The target is the KEOPS complex Pcc1-like subunit from unclassified Candidatus Nanohaloarchaea.

Target sequence: MKSEVKIETRQPESLKQILDQSLETSGPVKHRLTQNKESVTVNTETETLGQLRGCTDTVFRLATLSKKILER

Starting nanobody, numbered sequentially along the chain: EVQLLESGGGEVQPGGSLRLSCAASGFLVSEYFMSWYRQAPGKQREWVSVILPSGSTVYAESVKGRFTISRDNAKNTLYLQMSSLRAEDTAVYYCVRFTPDEDYYPGSVDEYWGQGTLVTVKP

Folding the sequences together gives this model.
């Protein structure tokens, strides 16, 4: 099961670093982060849809917090 | 009651070093995203660094390699070790706690700021 979340930001390097350090890969859950000029893309892969929903919600929560920190 | 008390600011020559401290009470620094910010005269506040609950650290590009954020969990204190200081590092430095506060709205973030400590790097 896969999701892709694109997060627009003026500080893609810092955002990627915070998310890389905050997101866990454990067992069947894998996250891959790609830095672009004005965004960070998070690709999440899981075994089940329920895992995907939970892991993707975690991406949204951490991205919200990280953008607040960086854009304060 | 949450409190953050910054200290260690002062006057320093270019190329010098200082260590800032942020003594925390009412919560454990190890459980939160803890950040340093700075505000130079006449400028907007600027993010400097963050330490995550995991202990991982991230830095603004302008301070990478010169500043080190750390914490002492036994003393419940956040630190910023500054070295190779430059005139443009002159600012009031703030210690900040961040946490999700979704009880207000989806995606809301609670933030708690210290009073700041002044760092002056002589020209």
């Amino acid at each position: 099961m896969k999701s892709e979340v694109k997060i627009e930001t003026r500080q893609p390097e810092s955002l990627k670093q915070i998310l890389d350090q905050s997101l866990e890969t454990s067992g069947p859950v894998k996250h891959r982060l790609t830095q672009n000029k004005e965004s960070v893309t998070v690709n999440t892969e899981t075994e089940t849809l329920g895992q995907l929903r939970g892991c993707t919600d975690t991406v949204f929560r951490l991205a919200t917090l990280s953008k607040k920190i960086l854009e304060r | 009651e949450v409190q953050l008390l910054e200290s260690g600011g002062g006057e320093v020559q270019p190329g010098g070093s200082l260590r800032l401290s942020c003594a925390a009470s009412g919560f454990l620094v190890s459980e939160y995203f803890m950040s340093w910010y700075r505000q130079a005269p006449g400028k907007q506040r600027e993010w400097v660094s963050v330490i995550l609950p995991s202990g991982s650290t991230v830095y603004a590009e302008s301070v990478k390699g010169r500043f080190t954020i750390s914490r002492d969990n036994a003393k419940n204190t956040l630190y910023l070790q500054m070295s190779s200081l430059r005139a443009e590092d002159t600012a009031v430095y703030y210690c900040v706690r961040f946490t999700p506060d979704e009880d207000y709205y989806p995606g809301s973030v609670d933030e708690y700021w210290g009073q700041g400590t002044l760092v002056t790097v002589k020209p």

All structures and binding effects described here are computed predictions, not laboratory measurements.

How would binding shift with S35V, where the binder's Ser35, in CDR1, only grazes target Ile69?

Result: It is predicted to strengthen, and this variant becomes the current lead. Val35 rests against Ile69, probably suiting that nonpolar side chain better than a hydroxyl does. Binder Trp47 also gains a hydrogen bond to target Gln11.

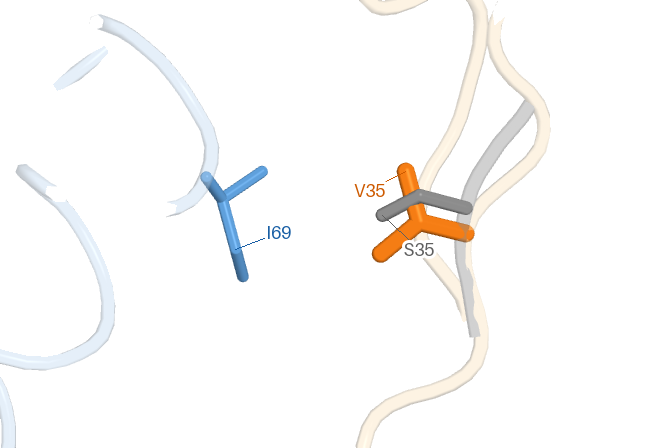
S35V beside target Ile69, with the old side chain gray, the new one orange and the target blue. These views use one predicted model apiece and draw its polar contacts as dashes; the text goes by what most predictions agree on, which may be fewer bonds.

Binder Phe98, in CDR3, lies against target Leu65, Lys68 and Ile69. Would an F98G variant lose grip?

Result: Yes, its predicted grip loosens greatly. Gly98 scarcely reaches Leu65, and binder Phe33 loses contact with Ile69. Removing the ring likely leaves this hydrophobic patch poorly covered.

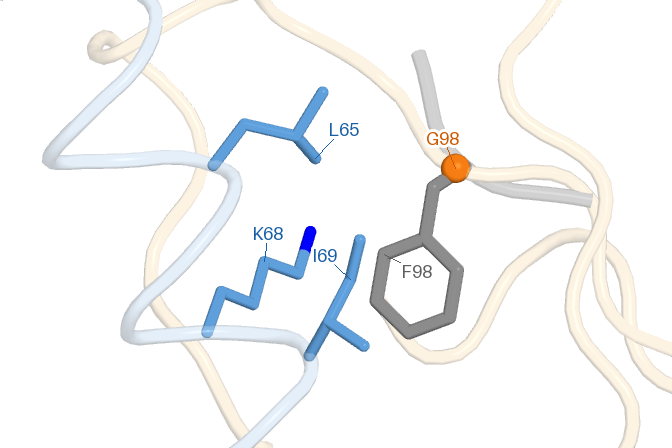
F98G with target Leu65, Lys68 and Ile69.

Does P106I, replacing a CDR3 proline with no steady target contact, make this a weaker binder?

Result: No, predicted binding is about unchanged, and the current lead stays. Isoleucine finds no lasting partner either, which may explain why, although binder Tyr104 now meets target Arg61.

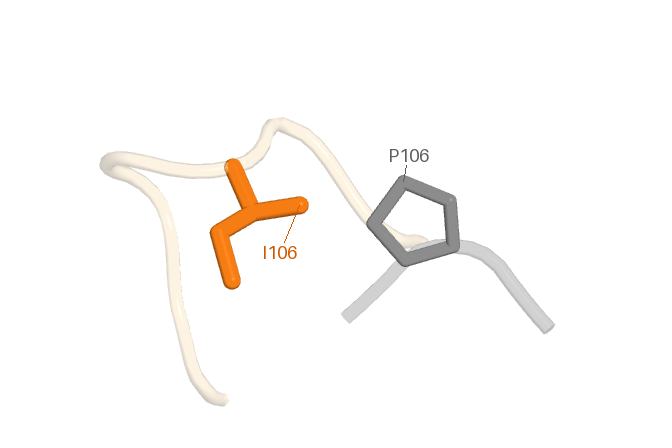
P106I, with the old binder overlaid on the new pose and no target residue near enough to draw.

Binder Phe33, in CDR1, touches target Leu62, Leu65 and Ile69, while Ser56, in CDR2, hydrogen-bonds to target Gln21. Is the binder improved by F33M/S56I?

Result: It appears not; predicted binding worsens. Met33 misses Leu62, and Ile56 touches Gln21 without the hydrogen bond. Either edit could be responsible, and neither is kept.

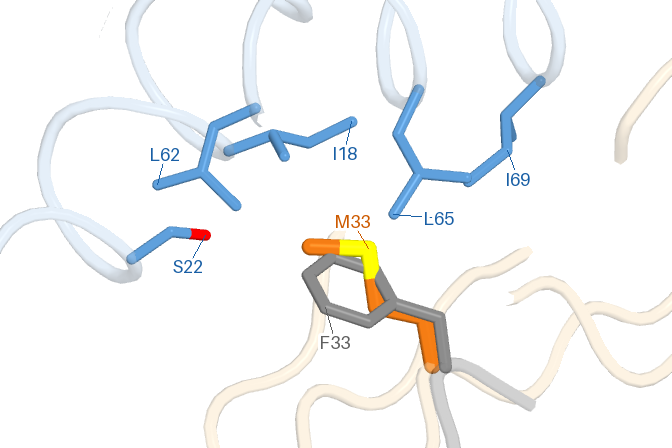
F33M with target Ile18, Ser22, Leu62, Leu65 and Ile69.

Binder Val35 contacts target Ile69, and Ser54, in CDR2, brushes target Gln21. Would you say V35S/S54N pushes affinity up or down?

Result: Neither direction, the prediction suggests, so the current lead stands. Ser35 gives up most of the Ile69 contact, while Asn54 hydrogen-bonds to the Gln21 backbone. The loss and gain may cancel.

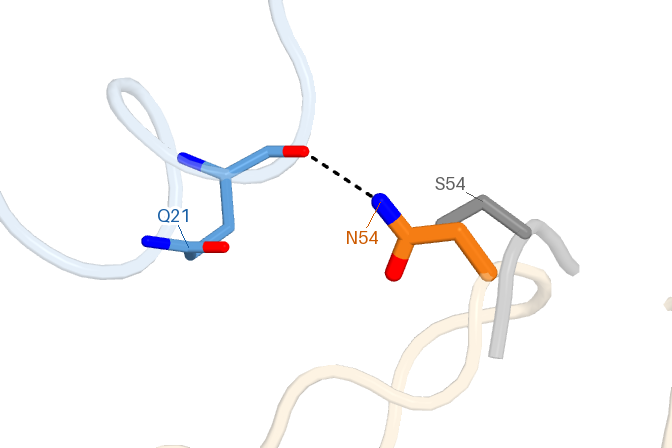
S54N with target Gln21.

Binder Phe98 covers target Leu65, Lys68 and Ile69, and Glu111, also in CDR3, forms a salt bridge with target Arg72. How would binding shift with F98E/E111I?

Result: It is expected to weaken. Glu98 pairs with Lys68 and Arg72 and still touches Leu65 and Ile69, while Ile111 merely leans on Arg72. The new salt bridges may not repay losing the old one and placing a charge against nonpolar residues.

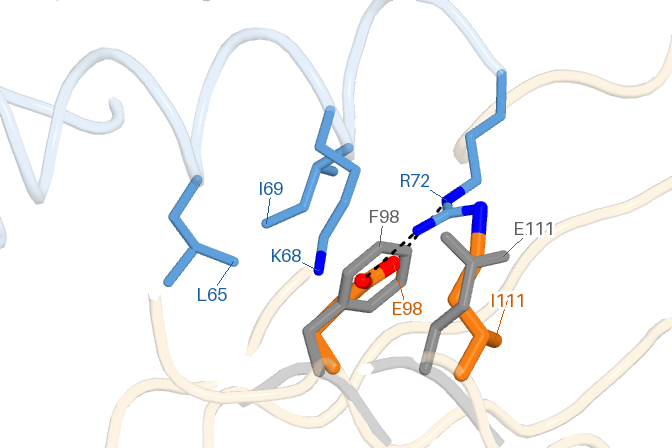
F98E/E111I with target Leu65, Lys68, Ile69 and Arg72.

Binder Asp110, in CDR3, has no consistent target partner. If the D110E variant were made, would it lose grip?

Result: No, its modelled grip stays much the same, and the edit is not kept. Glutamate carries the same charge, and its extra length apparently reaches nothing useful.

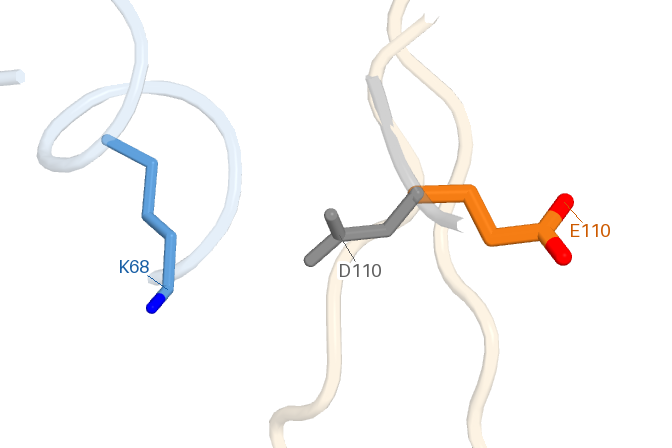
D110E with target Lys68.

In CDR2, Val50 skims target Ile18 and Ile69, and Tyr59 skims target Gln17. Does V50L/Y59L/F98N, which also removes the binder's ring from target Leu65, Lys68 and Ile69, make a weaker binder?

Result: Yes, a weaker one is predicted. Leu50 settles against Ile18 and Ile69 and Leu59 remains marginal, but Asn98 retains only Leu65. A small polar residue there plausibly costs more than Leu50 adds.

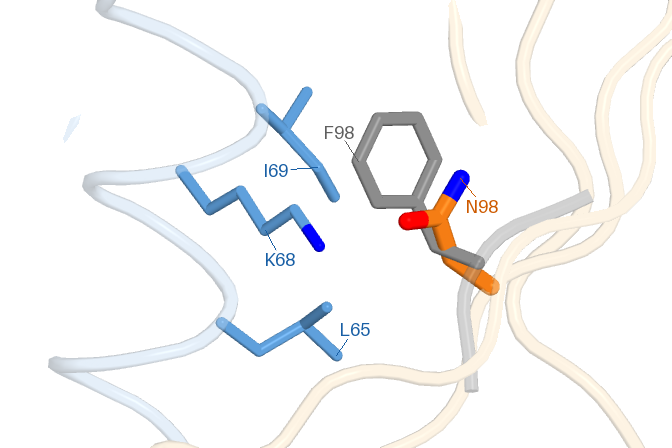
F98N with target Leu65, Lys68 and Ile69.

Binder Val35 sits against target Ile69, and Leu52, in CDR2, against target Gln21 and Ser22. Is the binder improved by V35F/L52N?

Result: It appears not; predicted binding is far worse. The binder cannot be placed reliably, so contacts offer no explanation. Phenylalanine may be too bulky here, though losing the leucine could also matter.

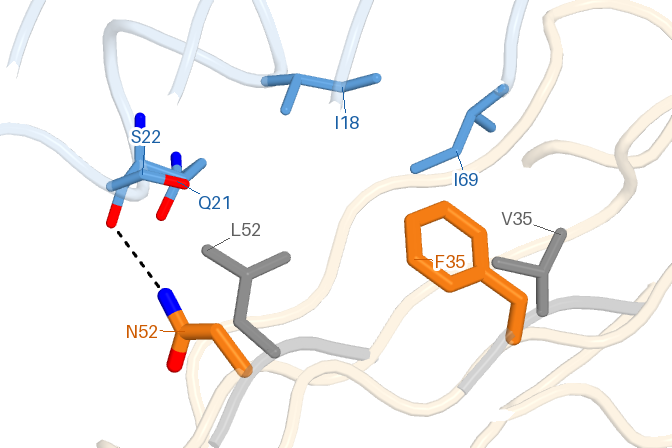
V35F/L52N with target Ile18, Gln21, Ser22 and Ile69.

In CDR3, Phe98 touches target Leu65, Lys68 and Ile69, Glu102 pairs with target Arg61, and Tyr104 has no steady contact. Do you expect F98Y/E102R/Y104G to push affinity up or down?

Result: Neither, by the prediction, and the current lead remains. Tyr98 preserves the ring's contacts, while Arg102 and Gly104 engage nothing. Binder Asp101 takes over the Arg61 salt bridge, perhaps cushioning the charge reversal.

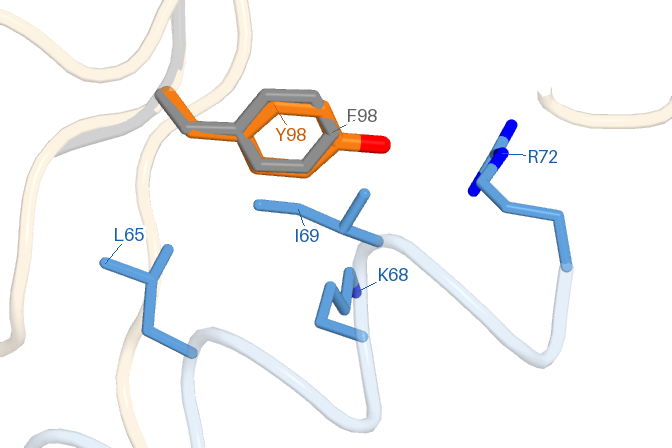
F98Y with target Leu65, Lys68, Ile69 and Arg72.

How would binding shift with P100N/P106I in CDR3, where Pro100 just brushes target Leu65 and Pro106 has no lasting contact?

Result: It is predicted to strengthen, making this the current lead. Asn100 lies against target Arg61 and hydrogen-bonds to its backbone, while Ile106 only grazes target Asp57. Since P106I alone changed little, the gain probably comes from Asn100, whose amide can donate a hydrogen bond as proline cannot.

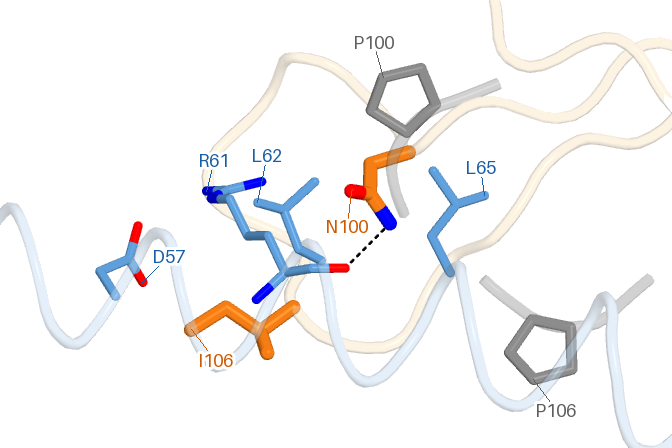
P100N/P106I with target Asp57, Arg61, Leu62 and Leu65.

Binder Val58, in CDR2, contacts target Gln17 and Ile18; in CDR3, Thr99 skims target Leu65 and Asn100 bonds to target Arg61's backbone. Would V58S/T99F/N100D lose grip?

Result: Yes, its computed grip loosens sharply. Ser58 keeps the same neighbours, Phe99 finds no partner, and Asp100 touches Leu65 and trades the backbone bond for an Arg61 salt bridge. That trade, or a polar serine beside Ile18, may hurt, but no edit is isolated.

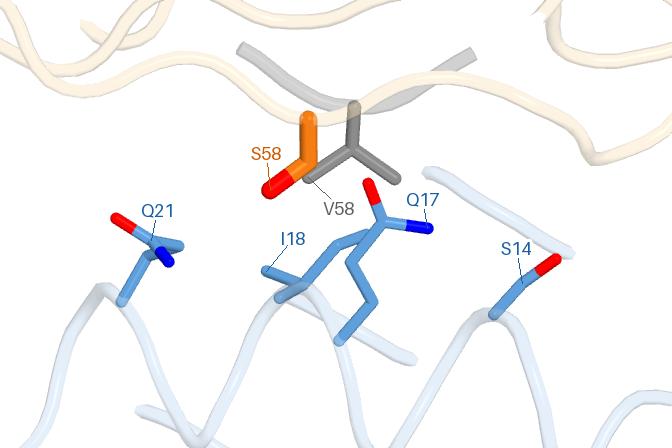
V58S with target Ser14, Gln17, Ile18 and Gln21.

Binder Ser56 hydrogen-bonds to target Gln21; in CDR3, Tyr104 hardly reaches target Arg61 and Tyr105 has no steady contact. Does S56G/Y104S/Y105P make a weaker binder?

Result: No, a stronger one is predicted, and it becomes the current lead. Gly56 only grazes Gln21, and Ser104 and Pro105 hold nothing. However, binder Ser54 now bonds to the Gln21 backbone, and binder Leu52 and Val58 reach target Ile18 and Ser14, respectively. Glycine may let CDR2 settle differently, though the CDR3 edits could contribute.

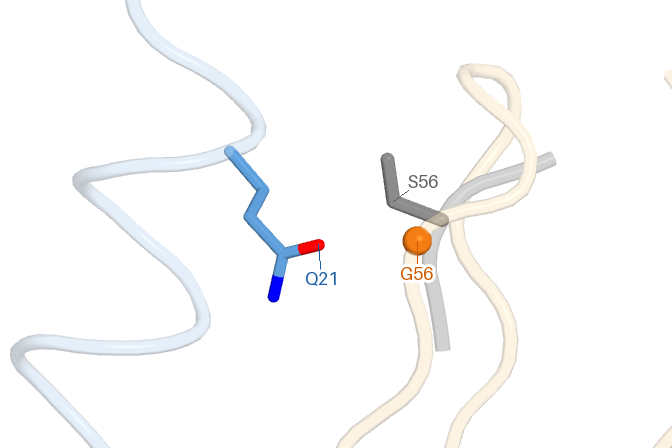
S56G with target Gln21.

Binder Ser54 and Asn100 bond to the target backbone at Gln21 and Arg61, respectively, and binder Phe98 covers target Leu65 and Ile69. In your view, does S54N/F98L/N100Y move affinity up or down?

Result: Predicted affinity hardly moves, so the current lead stays. Asn54 keeps the backbone bond, Leu98 retains only Ile69, and Tyr100 rests on target Arg61 and Leu62 without the hydrogen bond. Added packing may offset the losses.

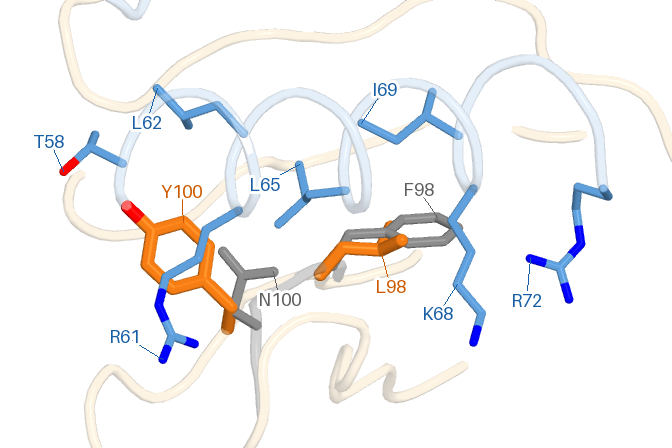
F98L/N100Y with target residues including Arg61, Leu62, Leu65 and Ile69.

Binder Val109, in CDR3, nestles among target Thr64, Leu65 and Lys68. How would binding shift with V109L?

Result: It is expected to weaken. Leu109 loses those contacts, and the backbone bonds made by binder Ser54 and Asn100 disappear. The longer side chain probably fits poorly and shifts the binder.

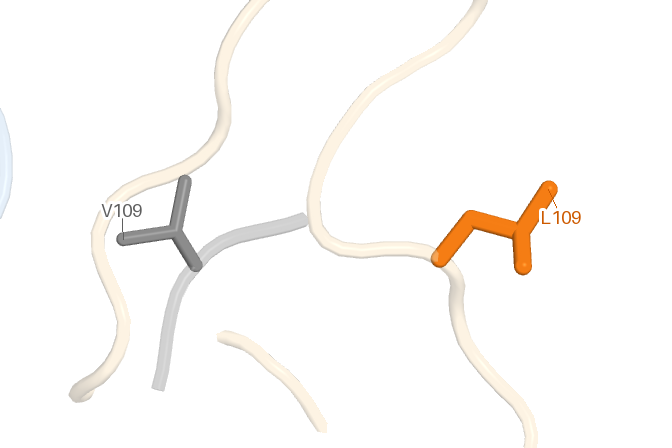
V109L, with the old binder overlaid on the new pose and no target residue near enough to draw.

Binder Val58 now touches target Ser14, Gln17 and Ile18. Would a V58L variant lose grip?

Result: No, its predicted grip is about the same, and the edit is not carried forward. Leu58 meets the same residues, suggesting room for either aliphatic side chain, although binder Lys64 loses its salt bridge to target Glu13.

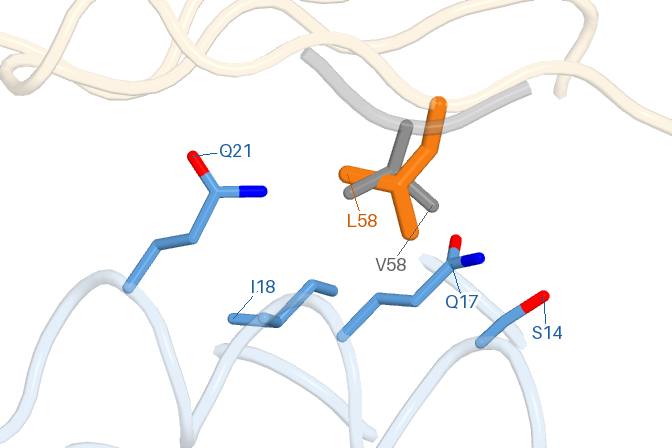
V58L with target Ser14, Gln17, Ile18 and Gln21.

Binder Val50 lightly touches target Ile69, and binder Phe98 rests on target Leu65 and Ile69. Does V50R/F98W make a weaker binder?

Result: Yes, far weaker in the prediction, with no dependable pose from which to read contacts. Burying arginine's charge or crowding in the larger tryptophan could each be at fault.

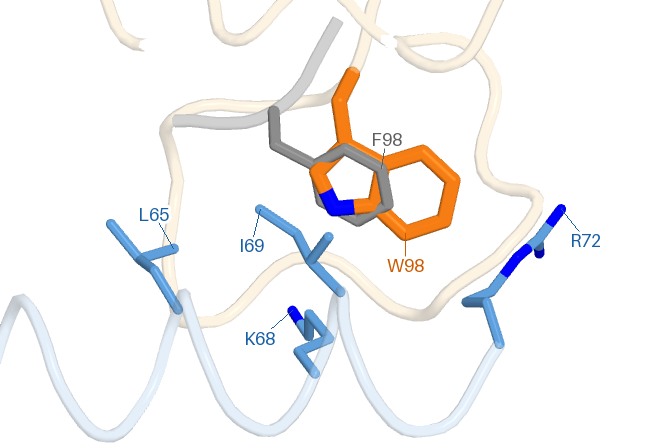
F98W with target Leu65, Lys68, Ile69 and Arg72.

The best design overall carries S35V/S56G/P100N/Y104S/Y105P/P106I. Its interface is confidently modelled, and it is predicted to bind far better than the starting nanobody.

Final sequence: EVQLLESGGGEVQPGGSLRLSCAASGFLVSEYFMVWYRQAPGKQREWVSVILPSGGTVYAESVKGRFTISRDNAKNTLYLQMSSLRAEDTAVYYCVRFTNDEDSPIGSVDEYWGQGTLVTVKP

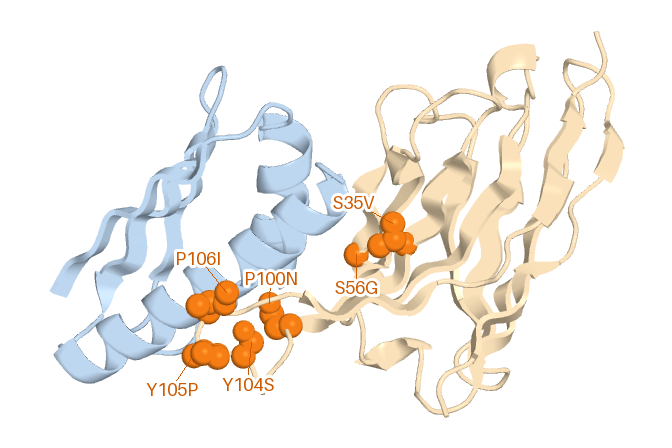
The final complex, with the target pale blue, the binder pale orange and side chains that differ from the start as orange spheres.

What, then, does this target want? The predictions favor nonpolar cover for its helical Leu62, Leu65 and Ile69, supplied by binder Phe33, Val35, Phe98 and Val109. Position 98 also appears to accept tyrosine or leucine, each seen alongside other edits. Around target Ile18, they favor binder Leu52 and valine or leucine at 58. Small polar side chains at binder positions 54 and 100 reach the target backbone at Gln21 and Arg61, possibly helped at Gln21 by binder Gly56. The binder's framework Tyr37 and Trp47, never edited, and its Glu111 salt bridge to target Arg72 add further contacts.

The predictions disfavor glycine at binder position 98 and leucine at 109. With less certainty, because the edits came in combinations, they also argue against glutamate, asparagine or tryptophan at 98, phenylalanine at 35, arginine at 50, serine at 58 and aspartate at 100.